The target is the anti-sigma factor antagonist from Leptospira: MSGKERVVISLNYEVLNGDHENLRAFLNSHLEGSPSLVVLDLQEVQVLTSIALGALVAFANRLRSQGTRLETVNVSPKLLEIIKIVSLDQTLGIR

The starting design is a minibinder of 63 residues: SDEEREKIKRLLRIFFERQVGDRENVEEAVEKVMRKVEGSEEKRELLLIFLAELEEEEAKARQ

The predicted pose of the binder on its target:
């Protein structure tokens, strides 16, 4: 187990508003080093569509199946509100 | 409105079905959301905006 490797993925609208296959590939490209902790940074993002959020959840489920920890940080209050309404805040490891 | 409520429930089922394989868990998830937005037009509007892209995708699939 790599054990100590931490990767931060900074999301922005260019990636999130683009092709969903591109978003998935972007996320998965950060897993090459088999990190023990992945951190999603949403500092630049205040809005997500349901489809974009679904892609992040699919990524979260993949990490969980691999035993990789996930945290999501810098989530704006309005975005956090919708994530909690749809009950996905624990899935995304909101910190 | 009753029409708006049923549209939200329909879209939420689609949203959760993509992420949860158990249909019974899907209905529980939908009802949990509906309870959270009960009595709040603001939260229902936020939820509709959030689901708008999914609604458009579903409409295209039915053509």
């Amino acid at each position: 187990m790599s054990g100590k490797e931490r990767v931060v993925i900074s999301l922005n609208y260019e990636v999130l508003n683009g092709d969903h296959e591109n978003l998935r590939a972007f996320l998965n490209s950060h897993l090459e080093g088999s990190p023990s902790l992945v951190v999603l940074d949403l500092q630049e993002v205040q809005v997500l569509t349901s489809i974009a959020l679904g892609a992040l959840v699919a990524f979260a489920n993949r990490l969980r199946s691999q035993g990789t920890r996930l945290e999501t940080v810098n989530v704006s209050p309005k975005l956090l509100e919708i994530i909690k309404i749809v009950s996905l805040d624990q899935t995304l490891g909101i910190r | 409105s009753d029409e708006e409520r049923e549209k939200i429930k329909r879209l939420l089922r689609i949203f959760f079905e993509r992420q949860v394989g158990d249909r019974e868990n899907v209905e529980e998830a939908v009802e949990k959301v509906m309870r959270k937005v009960e009595g709040s037009e603001e939260k229902r509007e936020l939820l509709l905006i959030f689901l708008a892209e999914l609604e458009e995708e579903e409409a295209k699939a039915r053509q």

The site is largely helical. Target L53, V57, I82, I85, V86 and L88 form a hydrophobic surface, bordered by target T49, S50 and I51 on one side and target K78, E81, K84 and S87 on the other. Three binder helices lie against it. All structures and changes in binding described here are predictions, not measurements. Each variant mutates the parent sequence, meaning the best binder so far.

Q: Binder F50 rests against target T49, S50, L53 and I82 and hydrogen-bonds to S50 through its backbone, while binder E57 touches target I51. What does F50->I + E57->K do?

A: The variant is far inferior by the score. It cannot be placed reliably on the target, so there are no new contacts to read. Losing the aromatic ring is a plausible cause, though the charge reversal may contribute.

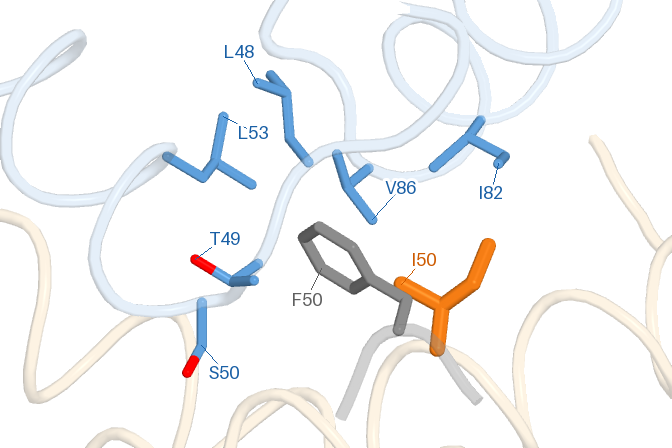
Binder F50->I is shown with the old side chain in gray, the new one in orange and target residues, including S50, L53 and I82, in blue. Dashes in these pictures mark polar contacts in a single prediction; some don't hold up in repeat predictions, and the text doesn't count them.

Q: Binder V37, on helix 2, only grazes target I85. What happens when it changes along with that same phenylalanine, in V37->L + F50->I?

A: The modelled interface deteriorates sharply. Binder I50 keeps a backbone hydrogen bond to target S50 and packing on I82, but no longer packs against T49, S50 or L53. Binder L37 still only grazes the target, and binder Q19 and K32 lose their contacts. Isoleucine probably cannot cover the ring's surface, although neither mutation is tested alone.

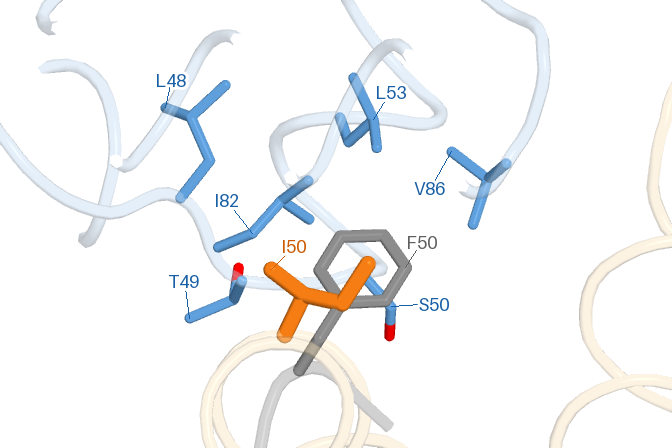
Binder F50->I appears among target T49, S50, L53 and I82.

Q: Binder K36 lies on target I85 and hydrogen-bonds to S87 and the K84 backbone. Binder E53 hydrogen-bonds to target T49 and touches I51. How does K36->Q + E53->S fare?

A: It scores level with the parent sequence. Binder Q36 stays on target I85 and bonds to its backbone, while binder S53 bonds to target S50. The new hydrogen bonds may offset the lost ones.

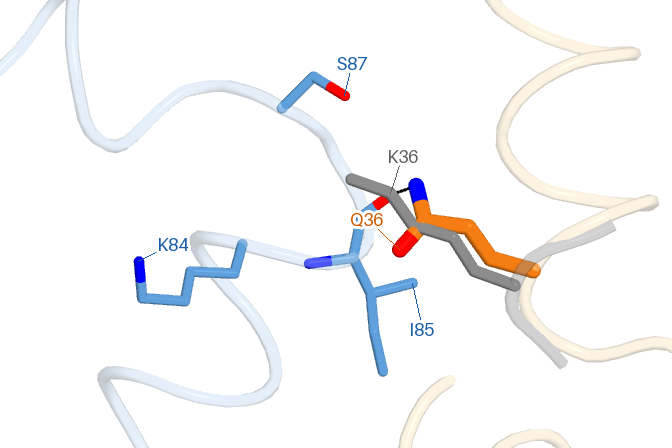
Binder K36->Q is shown beside target K84, I85 and S87.

Q: Binder L46, on helix 3, sits against target E81 and I82. Does L46->M make a difference?

A: Hardly any, in silico. Methionine keeps the contact with target E81 and gives up I82, which suggests that this bit of packing is dispensable.

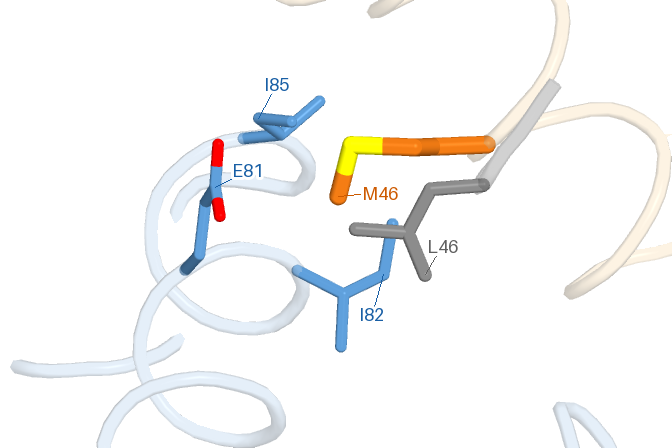
Binder L46->M faces target E81, I82 and I85.

Q: Binder F16, on helix 1, leans on target V86, and binder V37 brushes target I85. What comes of F16->L + V37->Y?

A: This variant underperforms badly in silico and has no dependable docked arrangement. Shrinking one hydrophobic side chain while enlarging another may upset how the binder's helices fit together, but the pair cannot show which matters more.

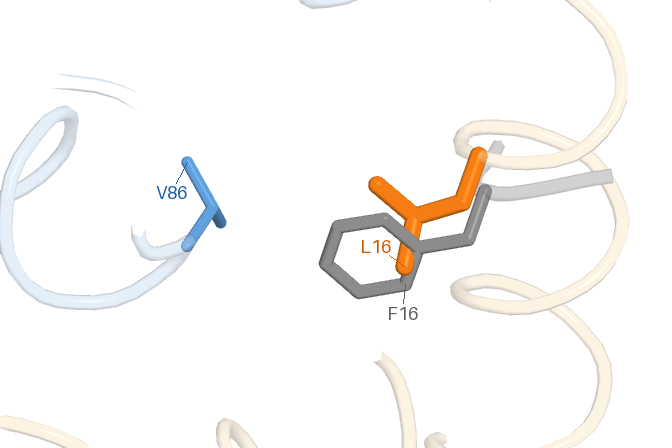
Binder F16->L is drawn with target V86.

Q: Binder L47 lightly touches target I82, I85 and V86. What is the effect of L47->I?

A: The score is essentially unchanged. Isoleucine still skims target I85 and V86, so a hydrophobic side chain of equal size seems to serve as well.

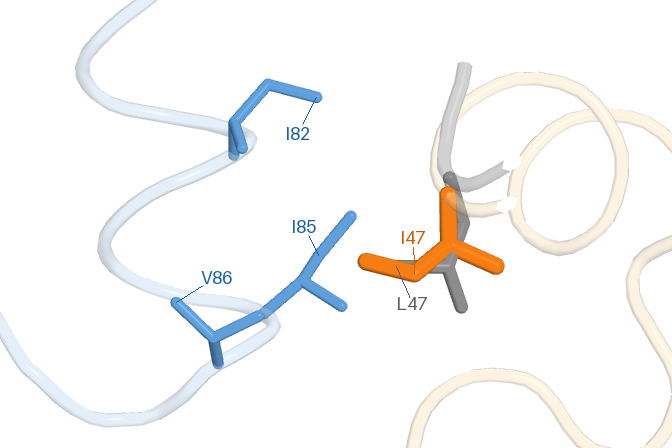
Binder L47->I lies near target I82, I85 and V86.

Q: Binder E57, late in helix 3, contacts target I51. How does E57->Y compare?

A: The two are comparable by the score. Tyrosine makes no lasting target contact, but binder L54 now packs against target I51, binder L47 against target I85, and binder E53 bonds to the target S50 backbone. These adjustments may compensate.

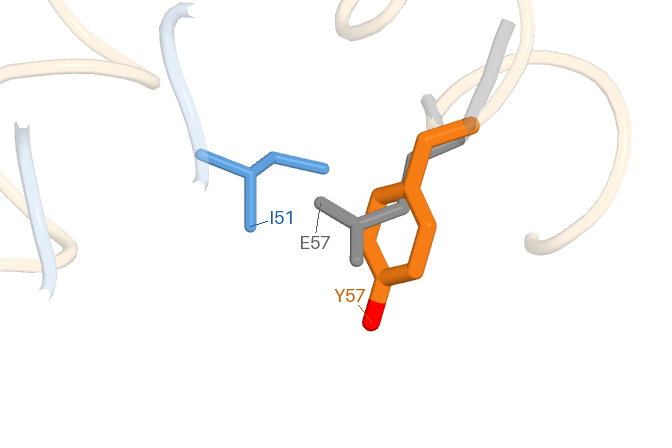
Binder E57->Y is shown with target I51.

Q: Binder K36 hydrogen-bonds to target K84 and S87, and binder L47 skims target I82, I85 and V86. What follows from K36->N + L47->F?

A: By the score it is much inferior, and its position on the target is uncertain. Asparagine may be too short to reach the lysine's partners, or phenylalanine too bulky for the leucine's space.

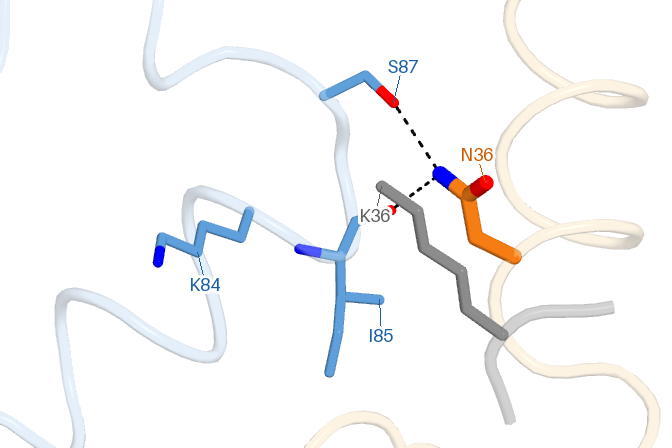
Binder K36->N appears with target K84, I85 and S87.

Q: Binder K32, on helix 2, rests on the target loop residue S87. What does K32->S change?

A: The modelled interface holds steady. Serine scarcely reaches target S87, so this peripheral contact probably contributes little.

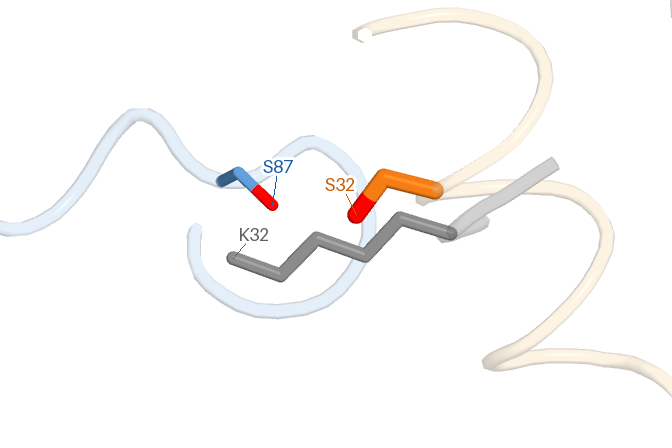
Binder K32->S is drawn beside target S87.

Q: Binder F15, on helix 1, nestles against target S50, L53 and L88. F15->Y adds a single hydroxyl group; what is the result?

A: The variant underperforms by a wide margin in silico. Tyrosine keeps target S50 and L88 but loses L53, and binder K32 comes off target S87. A likely explanation is that the hydroxyl enters hydrophobic surroundings with no hydrogen-bond partner and displaces the ring.

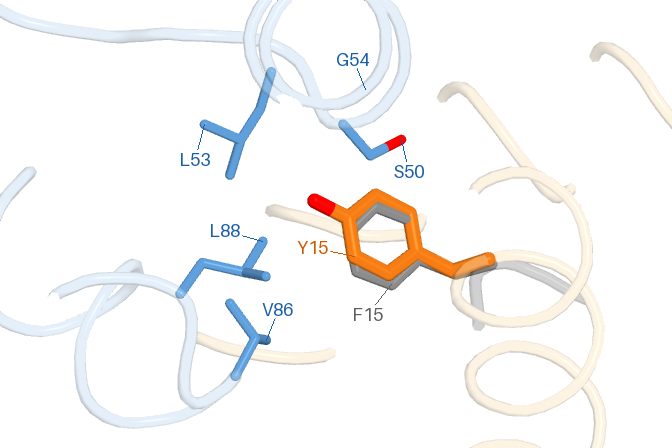
Binder F15->Y is shown among target S50, L53, G54, V86 and L88.

Q: Binder L46 covers target E81 and I82, and binder F50 spans target T49, S50, L53 and I82. How does L46->V + F50->L perform?

A: It is plainly inferior by the score. Binder V46 retains only target I82. Binder L50 keeps the backbone hydrogen bonds and most of the packing but loses target T49, and added bonds from binder E53 to target S50 do not make up the difference. Leucine may imitate the ring better than isoleucine does, yet incompletely; the valine could also share the cost.

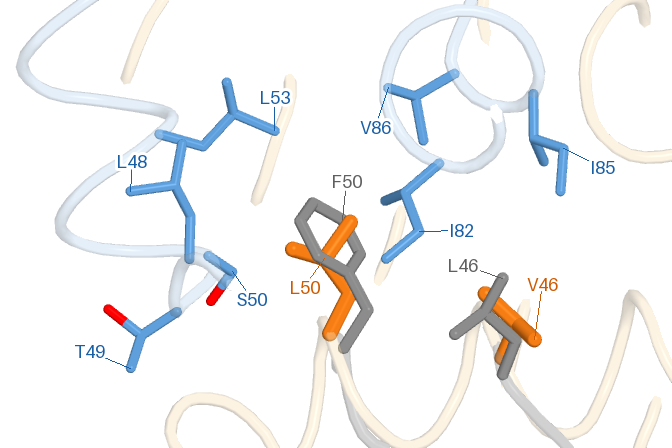
Binder L46->V + F50->L appears with target T49, S50, L53, I82 and I85.

Q: Besides L46 on target E81 and I82, helix 3 of the binder carries L54, which grazes target S50 and I51. What about L46->A + L54->V?

A: It ties with the parent sequence in silico. Both smaller residues make only glancing contact, binder L47 settles onto target I85, and binder E53 shifts its hydrogen bonding from target T49 to S50. Binder position 46 appears tolerant, pointing to F50->L as the likelier liability in the previous variant.

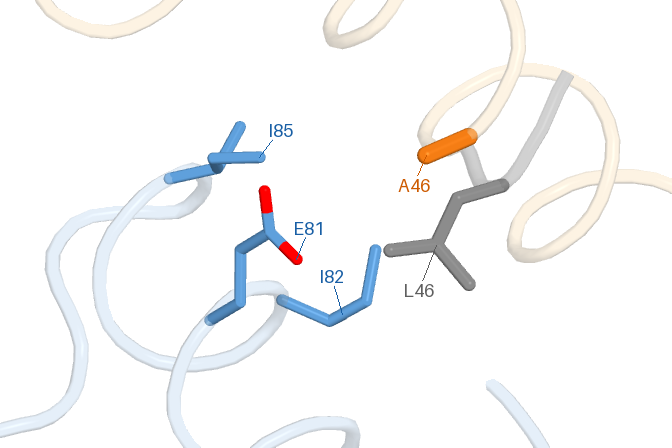
Binder L46->A is shown opposite target E81, I82 and I85.

Q: Binder V37 has just its faint contact with target I85. What does V37->Y do alone?

A: The modelled interface deteriorates severely. Tyrosine makes no stable target contact, and the contacts do not explain so large a drop. The ring may crowd the binder's own helices. This mutation could by itself account for the result of F16->L + V37->Y.

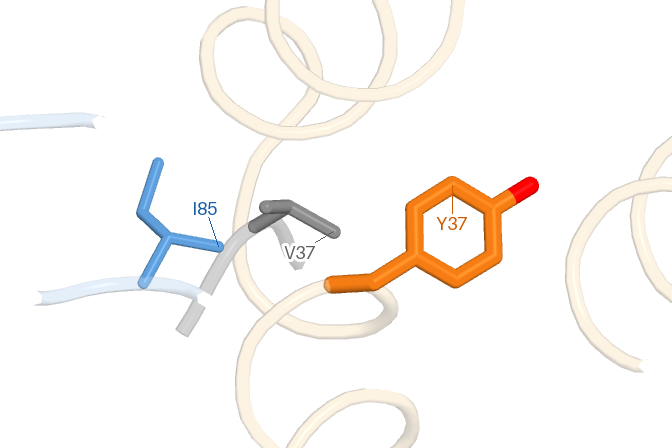
Binder V37->Y is drawn with target I85.

Q: Binder E53 hydrogen-bonds to target T49 and lies against T49 and I51. What happens when E53->D shortens it by one carbon?

A: The variant outperforms the starting design in silico and becomes the parent sequence. Aspartate keeps those contacts and adds hydrogen bonds to the target S50 side chain and the backbones of S50 and I51. Binder L54 also closes onto target I51. A target helix begins here, exposing backbone NH groups, and the shorter carboxylate seems well placed to cap them.

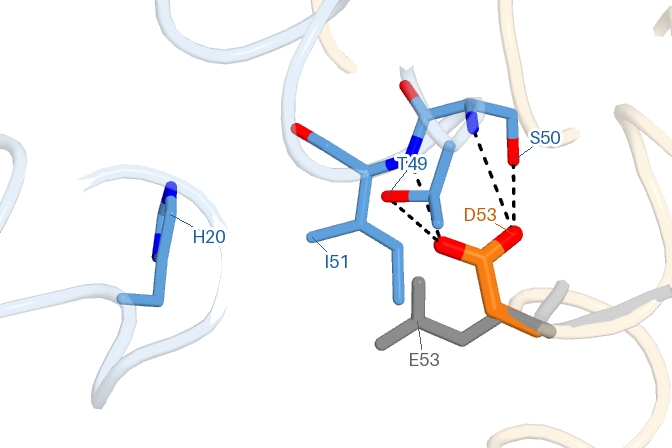
Binder E53->D is shown with target H20, T49, S50 and I51.

Q: With D53 now in the binder, its F16 still leans on target V86. How does F16->E fare?

A: It is greatly inferior by the score, and no trustworthy complex emerges. A charged carboxylate probably suits neither the hydrophobic target V86 nor the packing that the ring supplies.

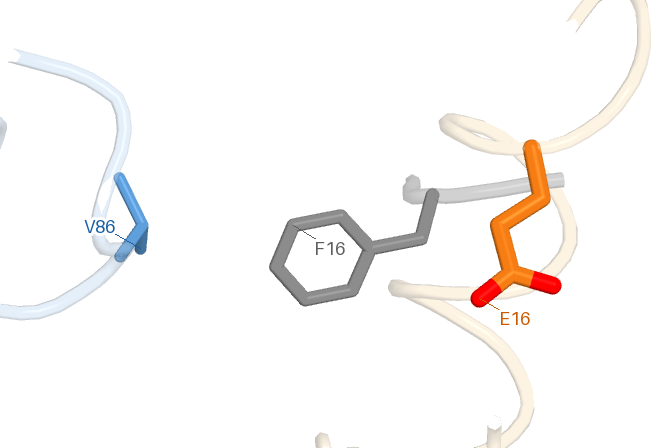
Binder F16->E is laid onto the earlier design's pose, beside target V86.

Q: Binder K32 borders target S87. Does K32->R, which keeps the positive charge, shift the outcome?

A: The score stays about where it is. Arginine only brushes target S87, as serine does, again suggesting an undemanding position.

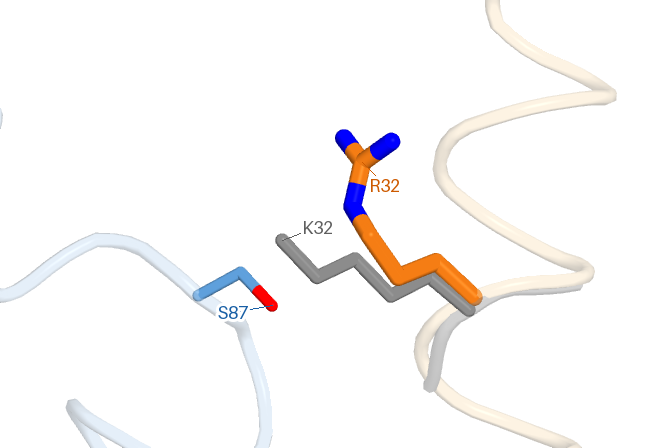
Binder K32->R appears next to target S87.

Q: Binder Q19, on helix 1, touches target V57, and binder V33, on helix 2, touches target I85 and V86. What does Q19->L + V33->A bring?

A: The modelled interface improves, and both mutations join the parent sequence. Binder L19 reaches target G54 and L88 as well as V57. Binder A33 keeps only target I85, onto which binder V37 and L47 now also pack, while binder F50 loses one hydrogen bond to target S50. Leucine plausibly suits this nonpolar patch better than glutamine, and alanine may let the helices settle closer, but the credit cannot be divided.

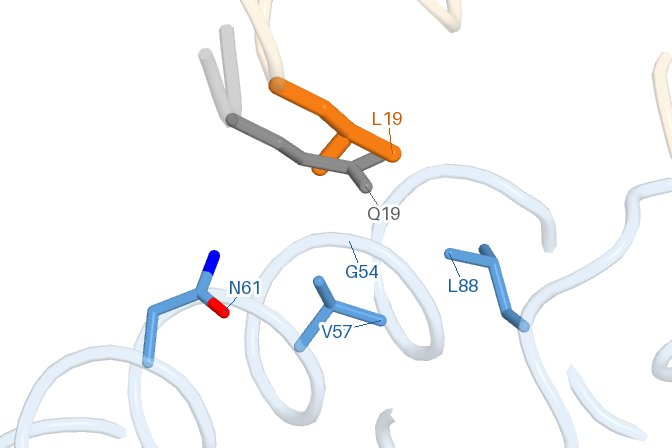
Binder Q19->L is shown with target G54, V57, N61 and L88.

Q: Binder F16 contacts target V86, whereas binder E42, on helix 3, has no persistent target partner. What is the effect of F16->Y + E42->R?

A: The variant is on a par with the parent sequence by the score. Binder Y16 keeps its packing and hydrogen-bonds to the target V86 backbone, and binder R42 forms a salt bridge with target E81. Meanwhile binder L19 loses target G54 and binder A33 loses target I85, so gains and losses may cancel.

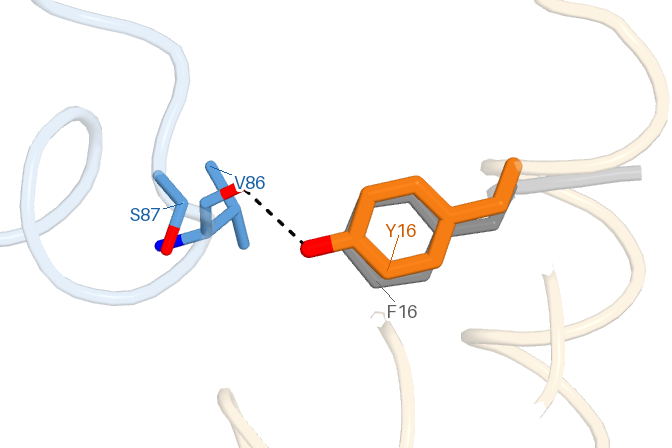
Binder F16->Y is drawn beside target V86 and S87.

Q: Neither E42 nor A59 of the binder stays in contact with the target. How does E42->R + A59->K compare?

A: There is no appreciable change in silico. The salt bridge to target E81 forms again, binder L46 gains target K78, and binder K59 finds no regular partner. An exposed ion pair competes with water, which may be why it adds so little.

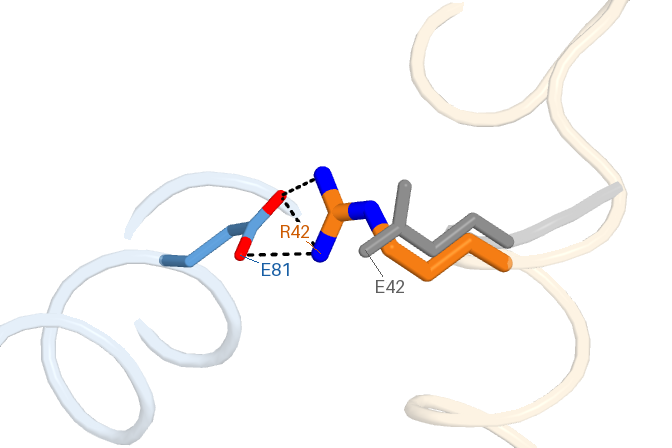
Binder E42->R is shown with target E81.

The best design carries Q19->L + V33->A + E53->D. It is far superior to the start by the score, and its interface is predicted with confidence.

Its sequence is: SDEEREKIKRLLRIFFERLVGDRENVEEAVEKAMRKVEGSEEKRELLLIFLADLEEEEAKARQ

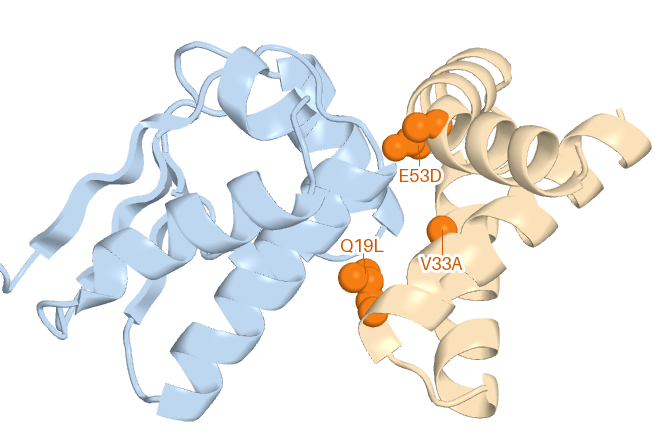
The whole final complex shows the target in pale blue and the binder in pale orange, with side chains that differ from the start as orange spheres.

The predictions favor a binder that covers this target's hydrophobic surface with closely fitted nonpolar side chains. That means phenylalanine at binder position 50 against target L53 and I82, phenylalanine at binder position 15 against target S50 and L88, and an aromatic ring at binder position 16 over target V86. Binder L19, reaching target G54, V57 and L88, is favored together with the small A33. At the polar edge, they favor aspartate at binder position 53, bonding to target T49, S50 and I51. Binder K36 links to target K84 and S87, although a variant with glutamine there holds level.

Binder positions 32, 42 and 46 appear permissive, and a salt bridge to target E81 brings no evident predicted gain. The changes to avoid in the binder are a hydroxyl on the ring at 15, a negative charge at 16 and a bulky tyrosine at 37. On the less certain evidence of paired mutations, the predictions also disfavor aliphatic replacements for F50 and the combination of asparagine at 36 with phenylalanine at 47.